Side-chain choices in a minibinder for a GNAT family protein

A phenylalanine sits in the loop between a helix and a strand of the target, a GNAT family protein from Flavobacteriaceae. A 74-residue minibinder is modelled against this site. All structures and effects described here come from computation on the interface, with no experimental measurement.

Target sequence: MGNEFQGSGLNTHMKFLMLEYAFETLNFDKVCFTIDERNIKSRKAVEKLGATLAGILRKDVLMLDGFKRSSYYYGILKEEWPEINQL

Starting binder: MSEREQLRRYEEALRDALAASRASGRPQLVPLVDPETGMEIFVVVRAPRSMSDAEIDRPAREFARALYAFFENV

A model of the two together, with the target as the first chain:
Amino acid sequence: MGNEFQGSGLNTHMKFLMLEYAFETLNFDKVCFTIDERNIKSRKAVEKLGATLAGILRKDVLMLDGFKRSSYYYGILKEEWPEINQL
Amino acid sequence: MSEREQLRRYEEALRDALAASRASGRPQLVPLVDPETGMEIFVVVRAPRSMSDAEIDRPAREFARALYAFFENV
């Protein structure tokens, strides 16, 4: 079980489980993500899942400190899931 | 926020949206937020009029658990 639990393989599988439930078990039409523009890690993670950047919502969230952040808006459509789920 | 409370909030939002979809015949948009990072997921759900309350409760619970695990690993 050594390198099989190093995070990359298991974490990827865990991320796909949510999408798998959404599209294959629960038959959802769409899953969308909005992510703080400064959160590069989450943006890259969602892109690696195969989500499409649909746009950037400029200064759409007022933070508690008064900063207006922009959000990256990604989506995965139900008809895109079979191709994303394949190797 | 505790795991239990977070799961309950996701479950309730999904359950309410599925019930609303069943009643209206229209899809419903459900916003779900990771309180740790502020990432927001929107899902579009549908429930046919024939779907029982039990058939709504189960997918709401199952997806809520999968979503919580997703947020922990992203």

That phenylalanine is target Phe28. The binder's second strand pairs with the target strand from Asp29 to Thr34, and its second helix lies along the target helix bearing Met18 and Tyr21. Each variant is made from, and compared with, the template, meaning the best design so far.

1. Binder Val43, on the second strand, rests against target Phe28 and Val31, while binder Ala47 and Arg61 make no lasting target contact. Is binding tighter, looser or the same with V43H+A47V+R61E? Result: Looser, by prediction. No reliable binding mode emerges. A polar histidine may suit this hydrophobic spot poorly, though the other mutations could contribute.

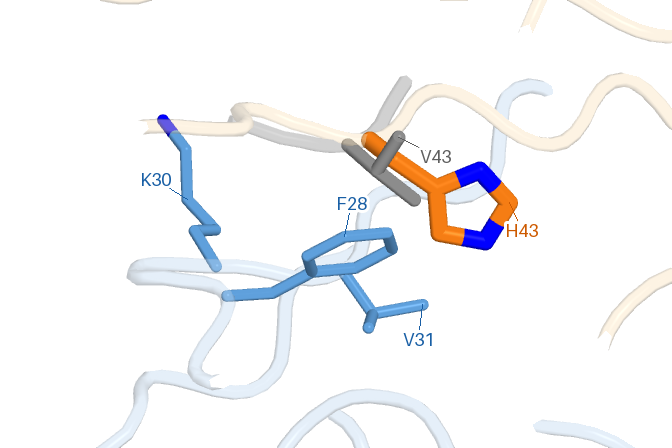
V43H beside target Phe28 and Val31, with the old side chain gray, the new one orange and target residues blue. In every panel, a dashed line is a polar contact in that particular model; a bond that most other predictions lack is treated as absent in the text.

2. Binder Glu62, on the second helix, only grazes target Tyr21 and Thr25. Does binding survive E62D intact? Result: Yes, it is predicted to stay intact. Aspartate lies against target Tyr21 and hydrogen-bonds to it, while binder Phe70 loses touch with target Lys15. These changes may offset each other, and the template stays.

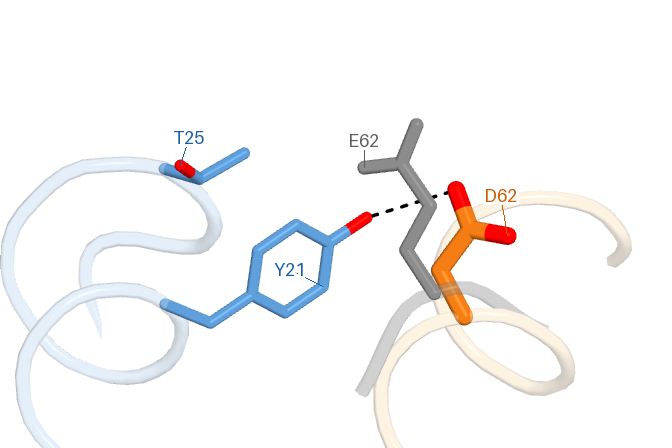
E62D with target Tyr21 and Thr25.

3. Binder Phe42 lies across target Cys32 and Thr34, and binder Phe63 reaches from the second helix to target Met18, Ala22, Leu26 and Phe28. Should F42E+F63L be avoided? Result: On this template, yes; predicted binding drops. The binder cannot be placed with confidence. Removing both rings may cost too much nonpolar packing, but their separate effects are unknown.

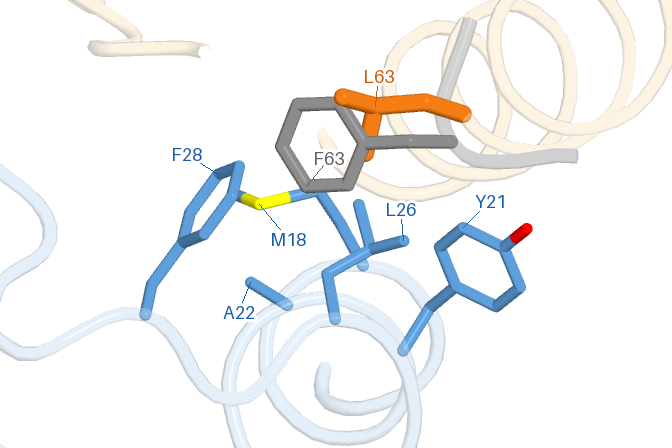
F63L among target Met18, Ala22, Leu26 and Phe28.

4. Binder Glu62 brushes target Tyr21 and Thr25, and Ala66, a helical turn along, meets target Met18 and Tyr21. E62S+A66G: keep or toss? Result: Toss; modelled binding worsens. The complex is too uncertain to read contacts from. Serine and glycine both favor helices less than the residues they replace, so the second helix may be destabilized.

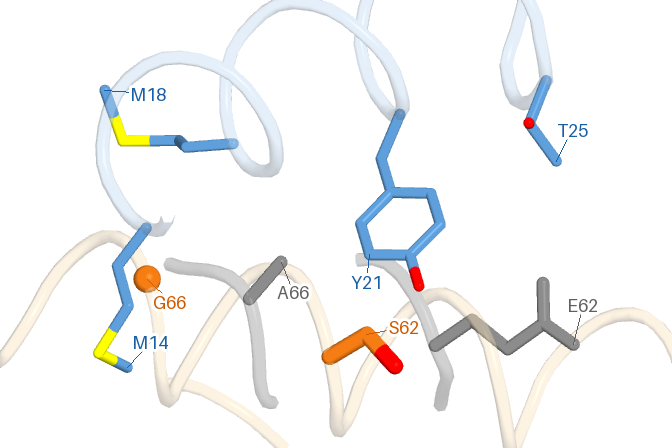
E62S+A66G facing target Met18, Tyr21 and Thr25.

5. Binder Val43 contacts target Phe28 and Val31, and binder Glu62 skims target Tyr21 and Thr25. Does the V43M+E62K variant lose affinity? Result: No, predicted affinity is preserved. Methionine keeps valine's partners and lysine leans on target Tyr21, while binder Leu14 and Ile41 reach target Phe28 and Val31, respectively. The added contacts bring no clear benefit, and the template is unchanged.

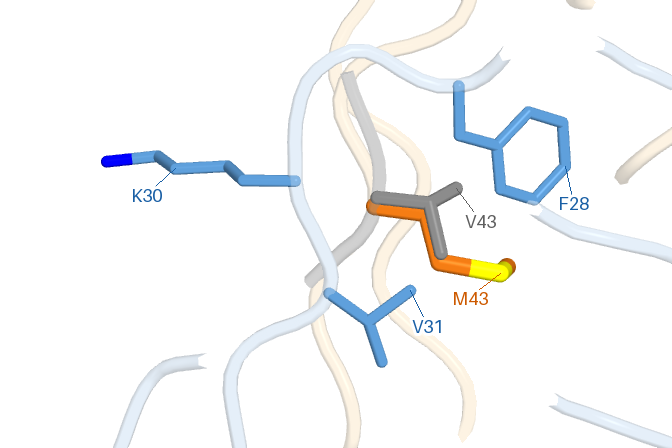
V43M next to target Phe28 and Val31.

6. Binder Val44 sits against target Asp29 and Lys30, pairing with them through backbone hydrogen bonds. What is the verdict on V44F: tighter, looser or the same? Result: About the same, as computed. Phenylalanine makes only glancing contact with target Phe28, Asp29 and Lys30. The contacts do not explain why this costs so little. Valine stays.

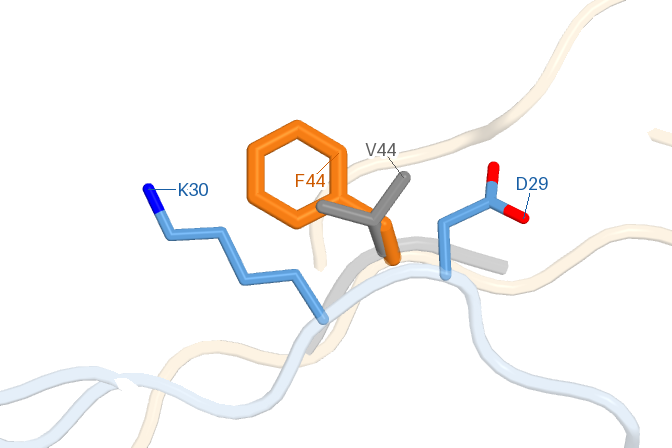
V44F alongside target Asp29 and Lys30.

7. Binder Leu67, on the second helix, scarcely reaches target Met18. Does binding survive L67F intact? Result: No, it is predicted to weaken. No dependable pose is available to show why. Since leucine contributes little direct contact, the bulkier ring may disturb how the helix sits.

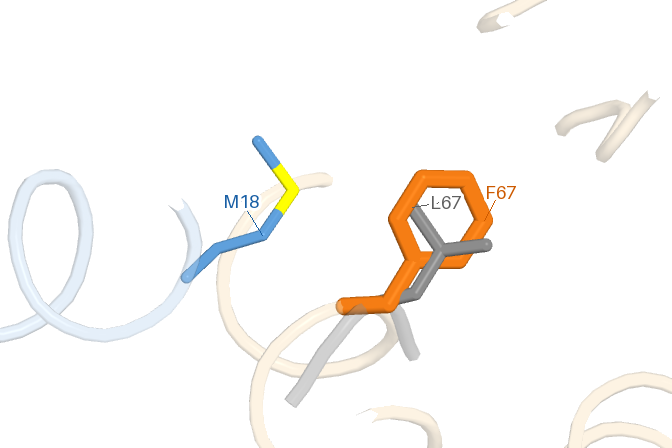
L67F near target Met18.

8. Binder Phe63 touches target Met18, Ala22, Leu26 and Phe28; binder Leu67 grazes target Met18; and binder Phe70 nestles among target Lys15, Met18, Phe33 and Leu49. Should F63S+L67F+F70M be avoided? Result: Yes, expected binding drops. The model settles on no trustworthy arrangement. Serine probably leaves a hydrophobic patch uncovered, but L67F is unfavorable alone, so neither of the other mutations can be singled out.

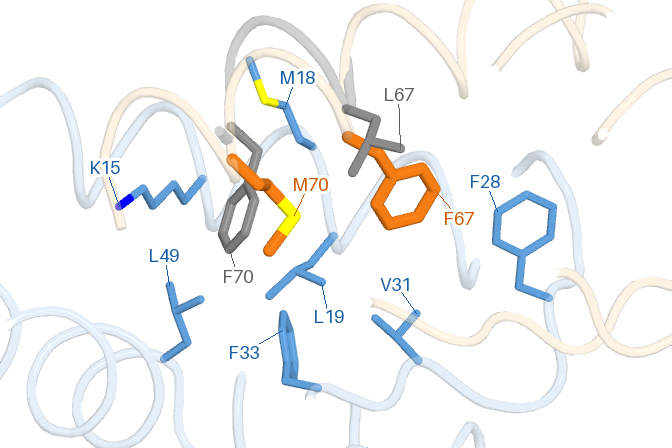
L67F+F70M with target Lys15, Met18, Phe33 and Leu49.

9. Binder Val43, Val45 and Phe63 surround target Phe28, with Phe63 also covering target Met18, Ala22 and Leu26. V43L+V45M+F63L: keep or toss? Result: Either; predicted binding is essentially unaffected. All three replacements still meet target Phe28, although binder Leu63 trades its other partners for target Tyr21. Larger strand residues may compensate for the smaller helix residue. The template remains the starting design.

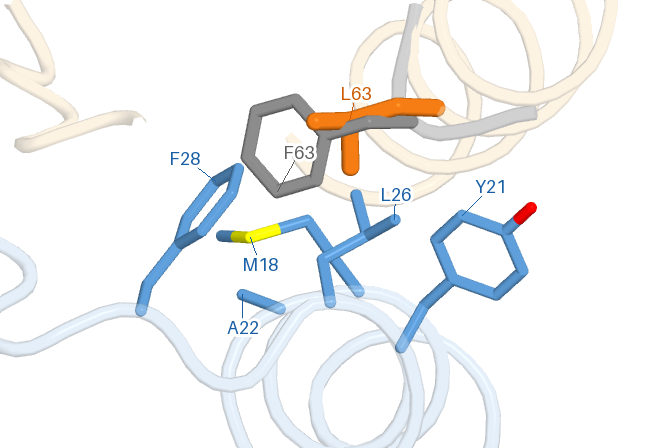
F63L with target Met18, Tyr21, Leu26 and Phe28.

10. Binder Glu40 pairs with the backbone of target Thr34, binder Phe63 spans target Met18, Ala22, Leu26 and Phe28, and the binder's terminal Val74 lightly touches target Lys15, Lys41 and Ala45. Does E40A+F63I+V74N lose affinity? Result: Yes, predicted affinity falls. The new contacts cannot be assigned reliably. Isoleucine branches close to the backbone and may fit the helix poorly, though its effect is not isolated.

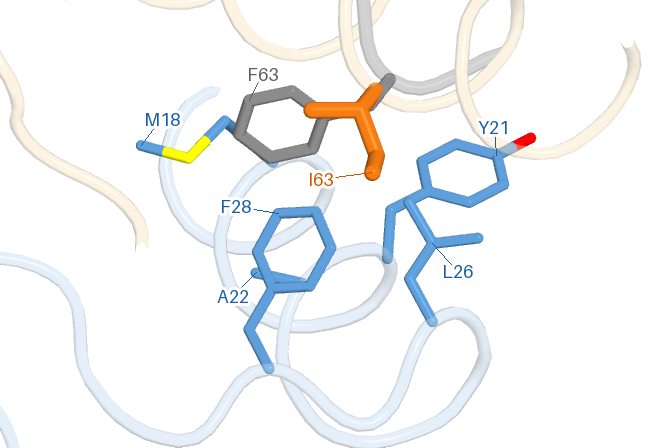
F63I laid onto the template's pose, near target Met18, Leu26 and Phe28.

11. Binder Val43 presents a short side chain to target Phe28 and Val31. Is binding tighter, looser or the same with V43F? Result: Tighter, by prediction. The ring keeps both partners and extends to target Met18, while binder Leu14 comes against target Phe28. Phenylalanine probably fills hydrophobic space between the target's strand and helix that valine, leucine and methionine leave open. This variant becomes the template.

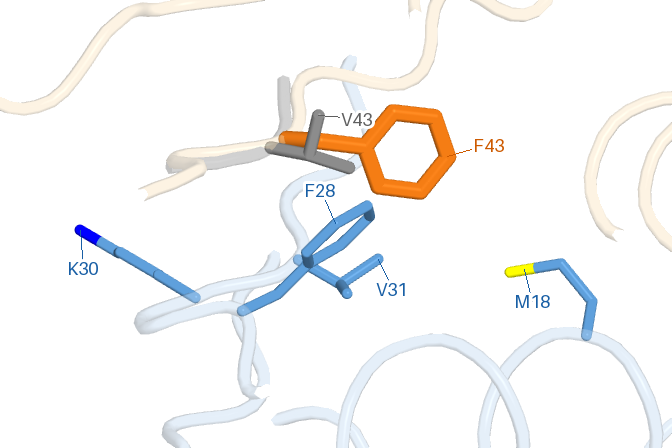
V43F among target Met18, Phe28 and Val31.

12. Binder Phe43 now touches target Met18, Phe28 and Val31, and binder Pro59, early in the second helix, rests on target Leu26. Does binding survive F43M+P59D intact? Result: No, modelled binding weakens. Aspartate adds a hydrogen bond to target Tyr21, but methionine misses target Met18, and binder Val44 loses its backbone bond to target Asp29. Loss of the ring is a plausible cause, consistent with variant 11.

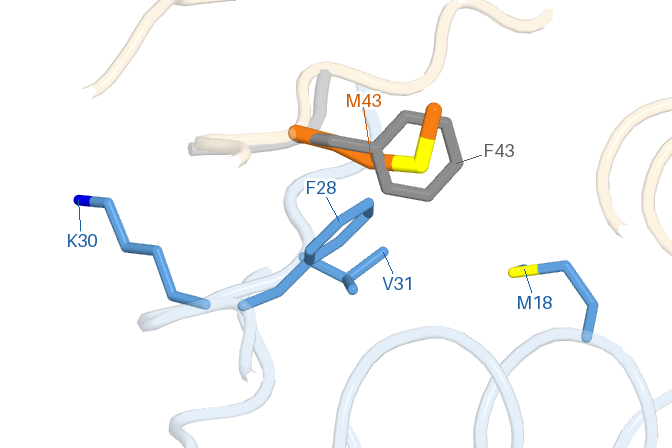
F43M with target Met18, Phe28 and Val31.

13. In this template, binder Leu67 lies against target Met18. Should L67Y be avoided? Result: Yes, computed binding drops. Tyrosine keeps that contact, but its neighbors rearrange: despite gains elsewhere, binder Phe63 loses target Tyr21 and Ala22, and binder Ala66 loses target Met18. Together with L67F, this suggests that a ring here shifts the helix unfavorably.

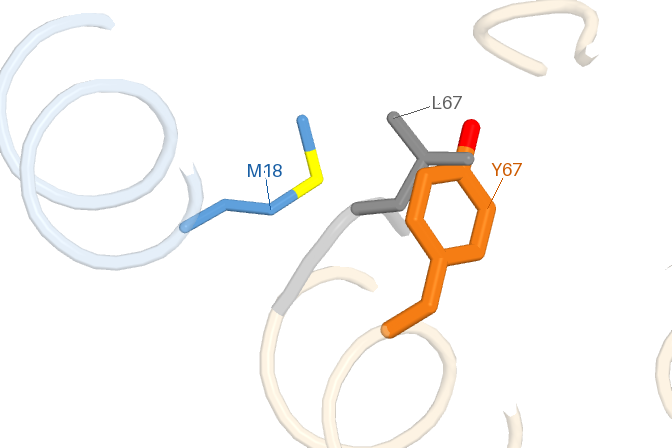
L67Y beside target Met18.

14. Binder Glu40 hydrogen-bonds through its backbone to target Thr34, and binder Ala66 touches target Met18. E40I+A66L: keep or toss? Result: Keep; predicted binding improves. Isoleucine retains the backbone bond, and leucine covers target Tyr21 as well as Met18, although binder Glu62 loses a hydrogen bond to that tyrosine. Fuller packing between the helices is a likely reason, but neither mutation is tested alone. Both enter the template.

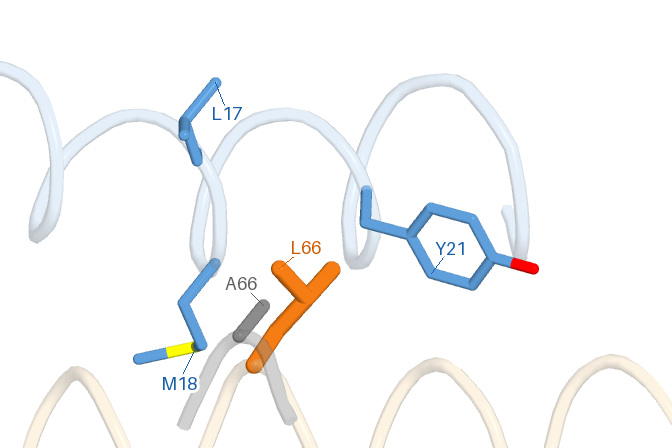
A66L facing target Leu17, Met18 and Tyr21.

15. Binder Phe42 covers target Cys32 and Thr34, binder Pro59 meets target Tyr21 and Leu26, and binder Val74 now touches target Ser42. Does F42E+P59A+V74Q lose affinity? Result: No, it is predicted to gain affinity. Glutamate keeps only the backbone bond to target Cys32, alanine retains target Leu26, and glutamine hardly engages the target. These sparser contacts do not explain the gain. All three mutations are carried forward.

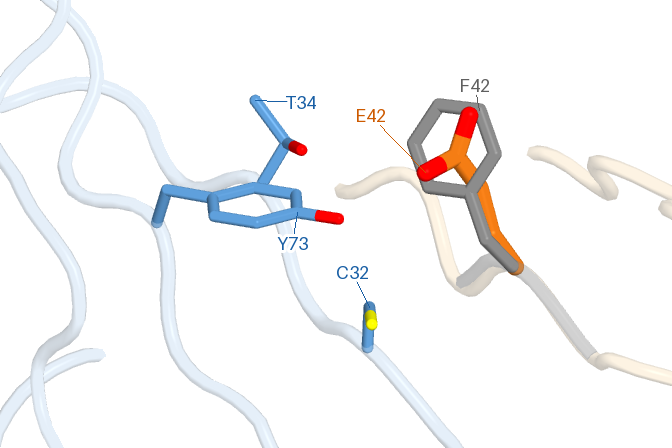
F42E with target Cys32, Thr34 and Tyr73.

16. Binder Ile40 pairs with target Thr34, backbone to backbone. What is the verdict on I40T: tighter, looser or the same? Result: About the same in the model. Threonine makes the same hydrogen bond. Both residues are beta-branched and suit strands, which may matter more here than polarity. The template keeps isoleucine.

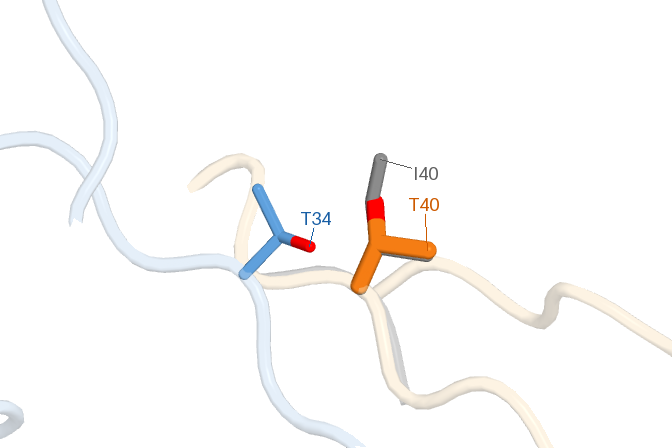
I40T opposite target Thr34.

17. Binder Phe63 contacts target Met18, Tyr21, Ala22, Leu26 and Phe28. Does binding survive F63L intact? Result: Yes, and it is predicted to improve. Leucine keeps every partner except target Ala22, which binder Phe43 takes over, and binder Leu18 reaches target Phe28. With binder positions 43 and 66 enlarged, a smaller neighbor may fit better. F63L joins F42E in the template, although that pair fares worse in variant 3: the surrounding residues evidently matter.

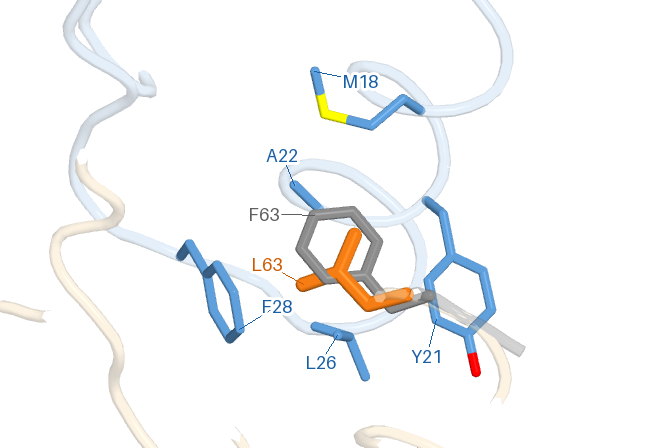
F63L amid target Met18, Tyr21, Ala22, Leu26 and Phe28.

18. Binder Phe43 sits among target Met18, Ala22, Phe28 and Val31, and binder Asn73 has a backbone hydrogen bond with target Lys15. Should F43W+N73H be avoided? Result: Yes, predicted binding drops. Tryptophan reaches no new partner, and binder Leu63 loses target Met18 as binder Leu67 gains it. Histidine switches to target Asn11 and Met14. The larger ring may crowd its neighbors, though histidine could also be responsible.

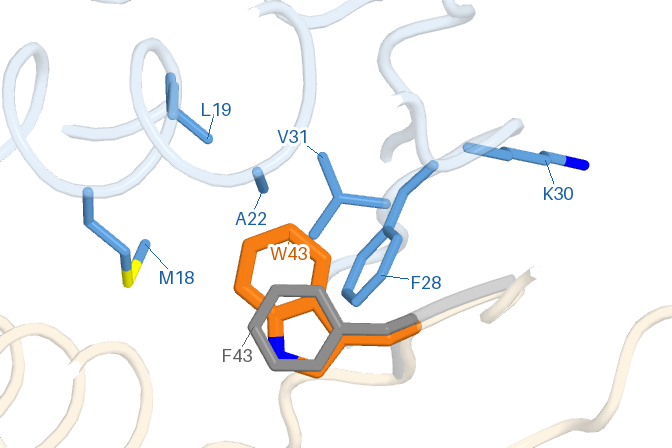
F43W among target Met18, Ala22, Phe28 and Val31.

19. Binder Leu29, on the first strand, has no consistent target contact; binder Glu62 leans on target Tyr21; and binder Gln74 skims target Lys15, Lys41 and Ser42. L29R+E62R+Q74L: keep or toss? Result: Either; expected binding is about unchanged. Binder Arg29 makes no firm contact, and Arg62 still meets target Tyr21. Binder Leu74 settles against target Lys15, Ser42 and Ala45, with a backbone hydrogen bond to target Lys41. Contacts at a chain end may be worth little, and the template stays.

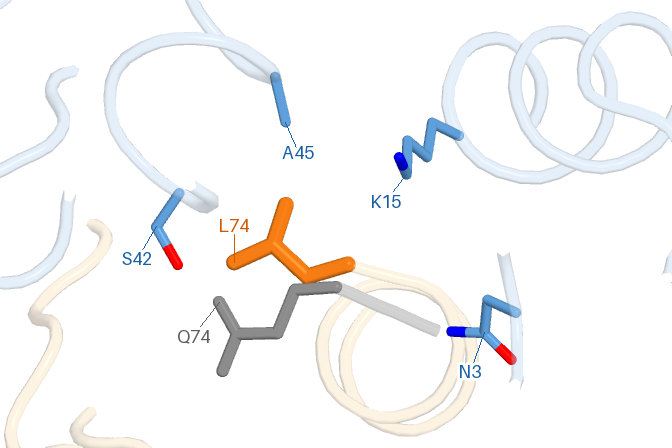
Q74L near target Lys15, Ser42 and Ala45.

The best design overall is variant 17, which carries E40I+F42E+V43F+P59A+F63L+A66L+V74Q. It is predicted to bind far better than the starting design, and its interface is modelled with confidence.

Final binder: MSEREQLRRYEEALRDALAASRASGRPQLVPLVDPETGMIIEFVVRAPRSMSDAEIDRAARELARLLYAFFENQ

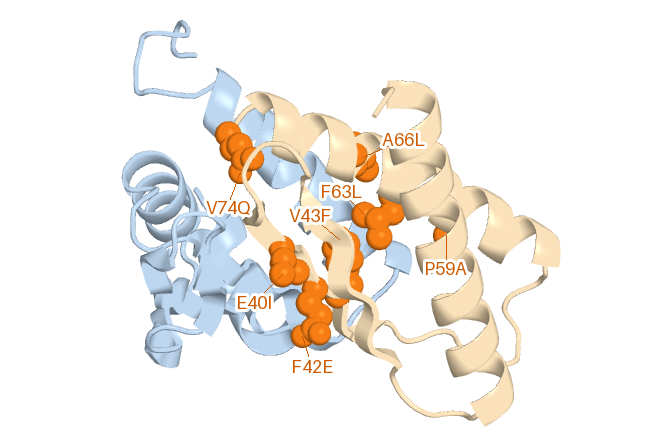
The final complex, with the target pale blue, the binder pale orange and side chains that differ from the start as orange spheres.

The predictions favor a binder that pairs with the target's strand and covers the adjoining hydrophobic surface. Binder positions 40, 42 and 44 supply backbone hydrogen bonds and allow some variety of side chain, while binder Arg46 forms a salt bridge with target Asp29. Nonpolar binder residues Met39, Ile41 and Val45 meet target Ile35, Phe33 and Phe28, respectively. Binder position 43 does best with phenylalanine, which reaches from target Phe28 and Val31 to Met18.

On the binder's second helix, the favored arrangement has leucine at 63 and 66, against target Met18 and Tyr21, and retains Phe70 against target Phe33 and Leu49. The advantage of Leu63 appears only in the template with larger neighbors. Binder position 62 accepts either charge, and extra contact at 74 shows no clear reward. The predictions argue against aromatic rings at binder position 67. Less firmly, because these occur alongside other mutations, they also disfavor histidine or tryptophan at 43, serine or isoleucine at 63, and glycine at 66.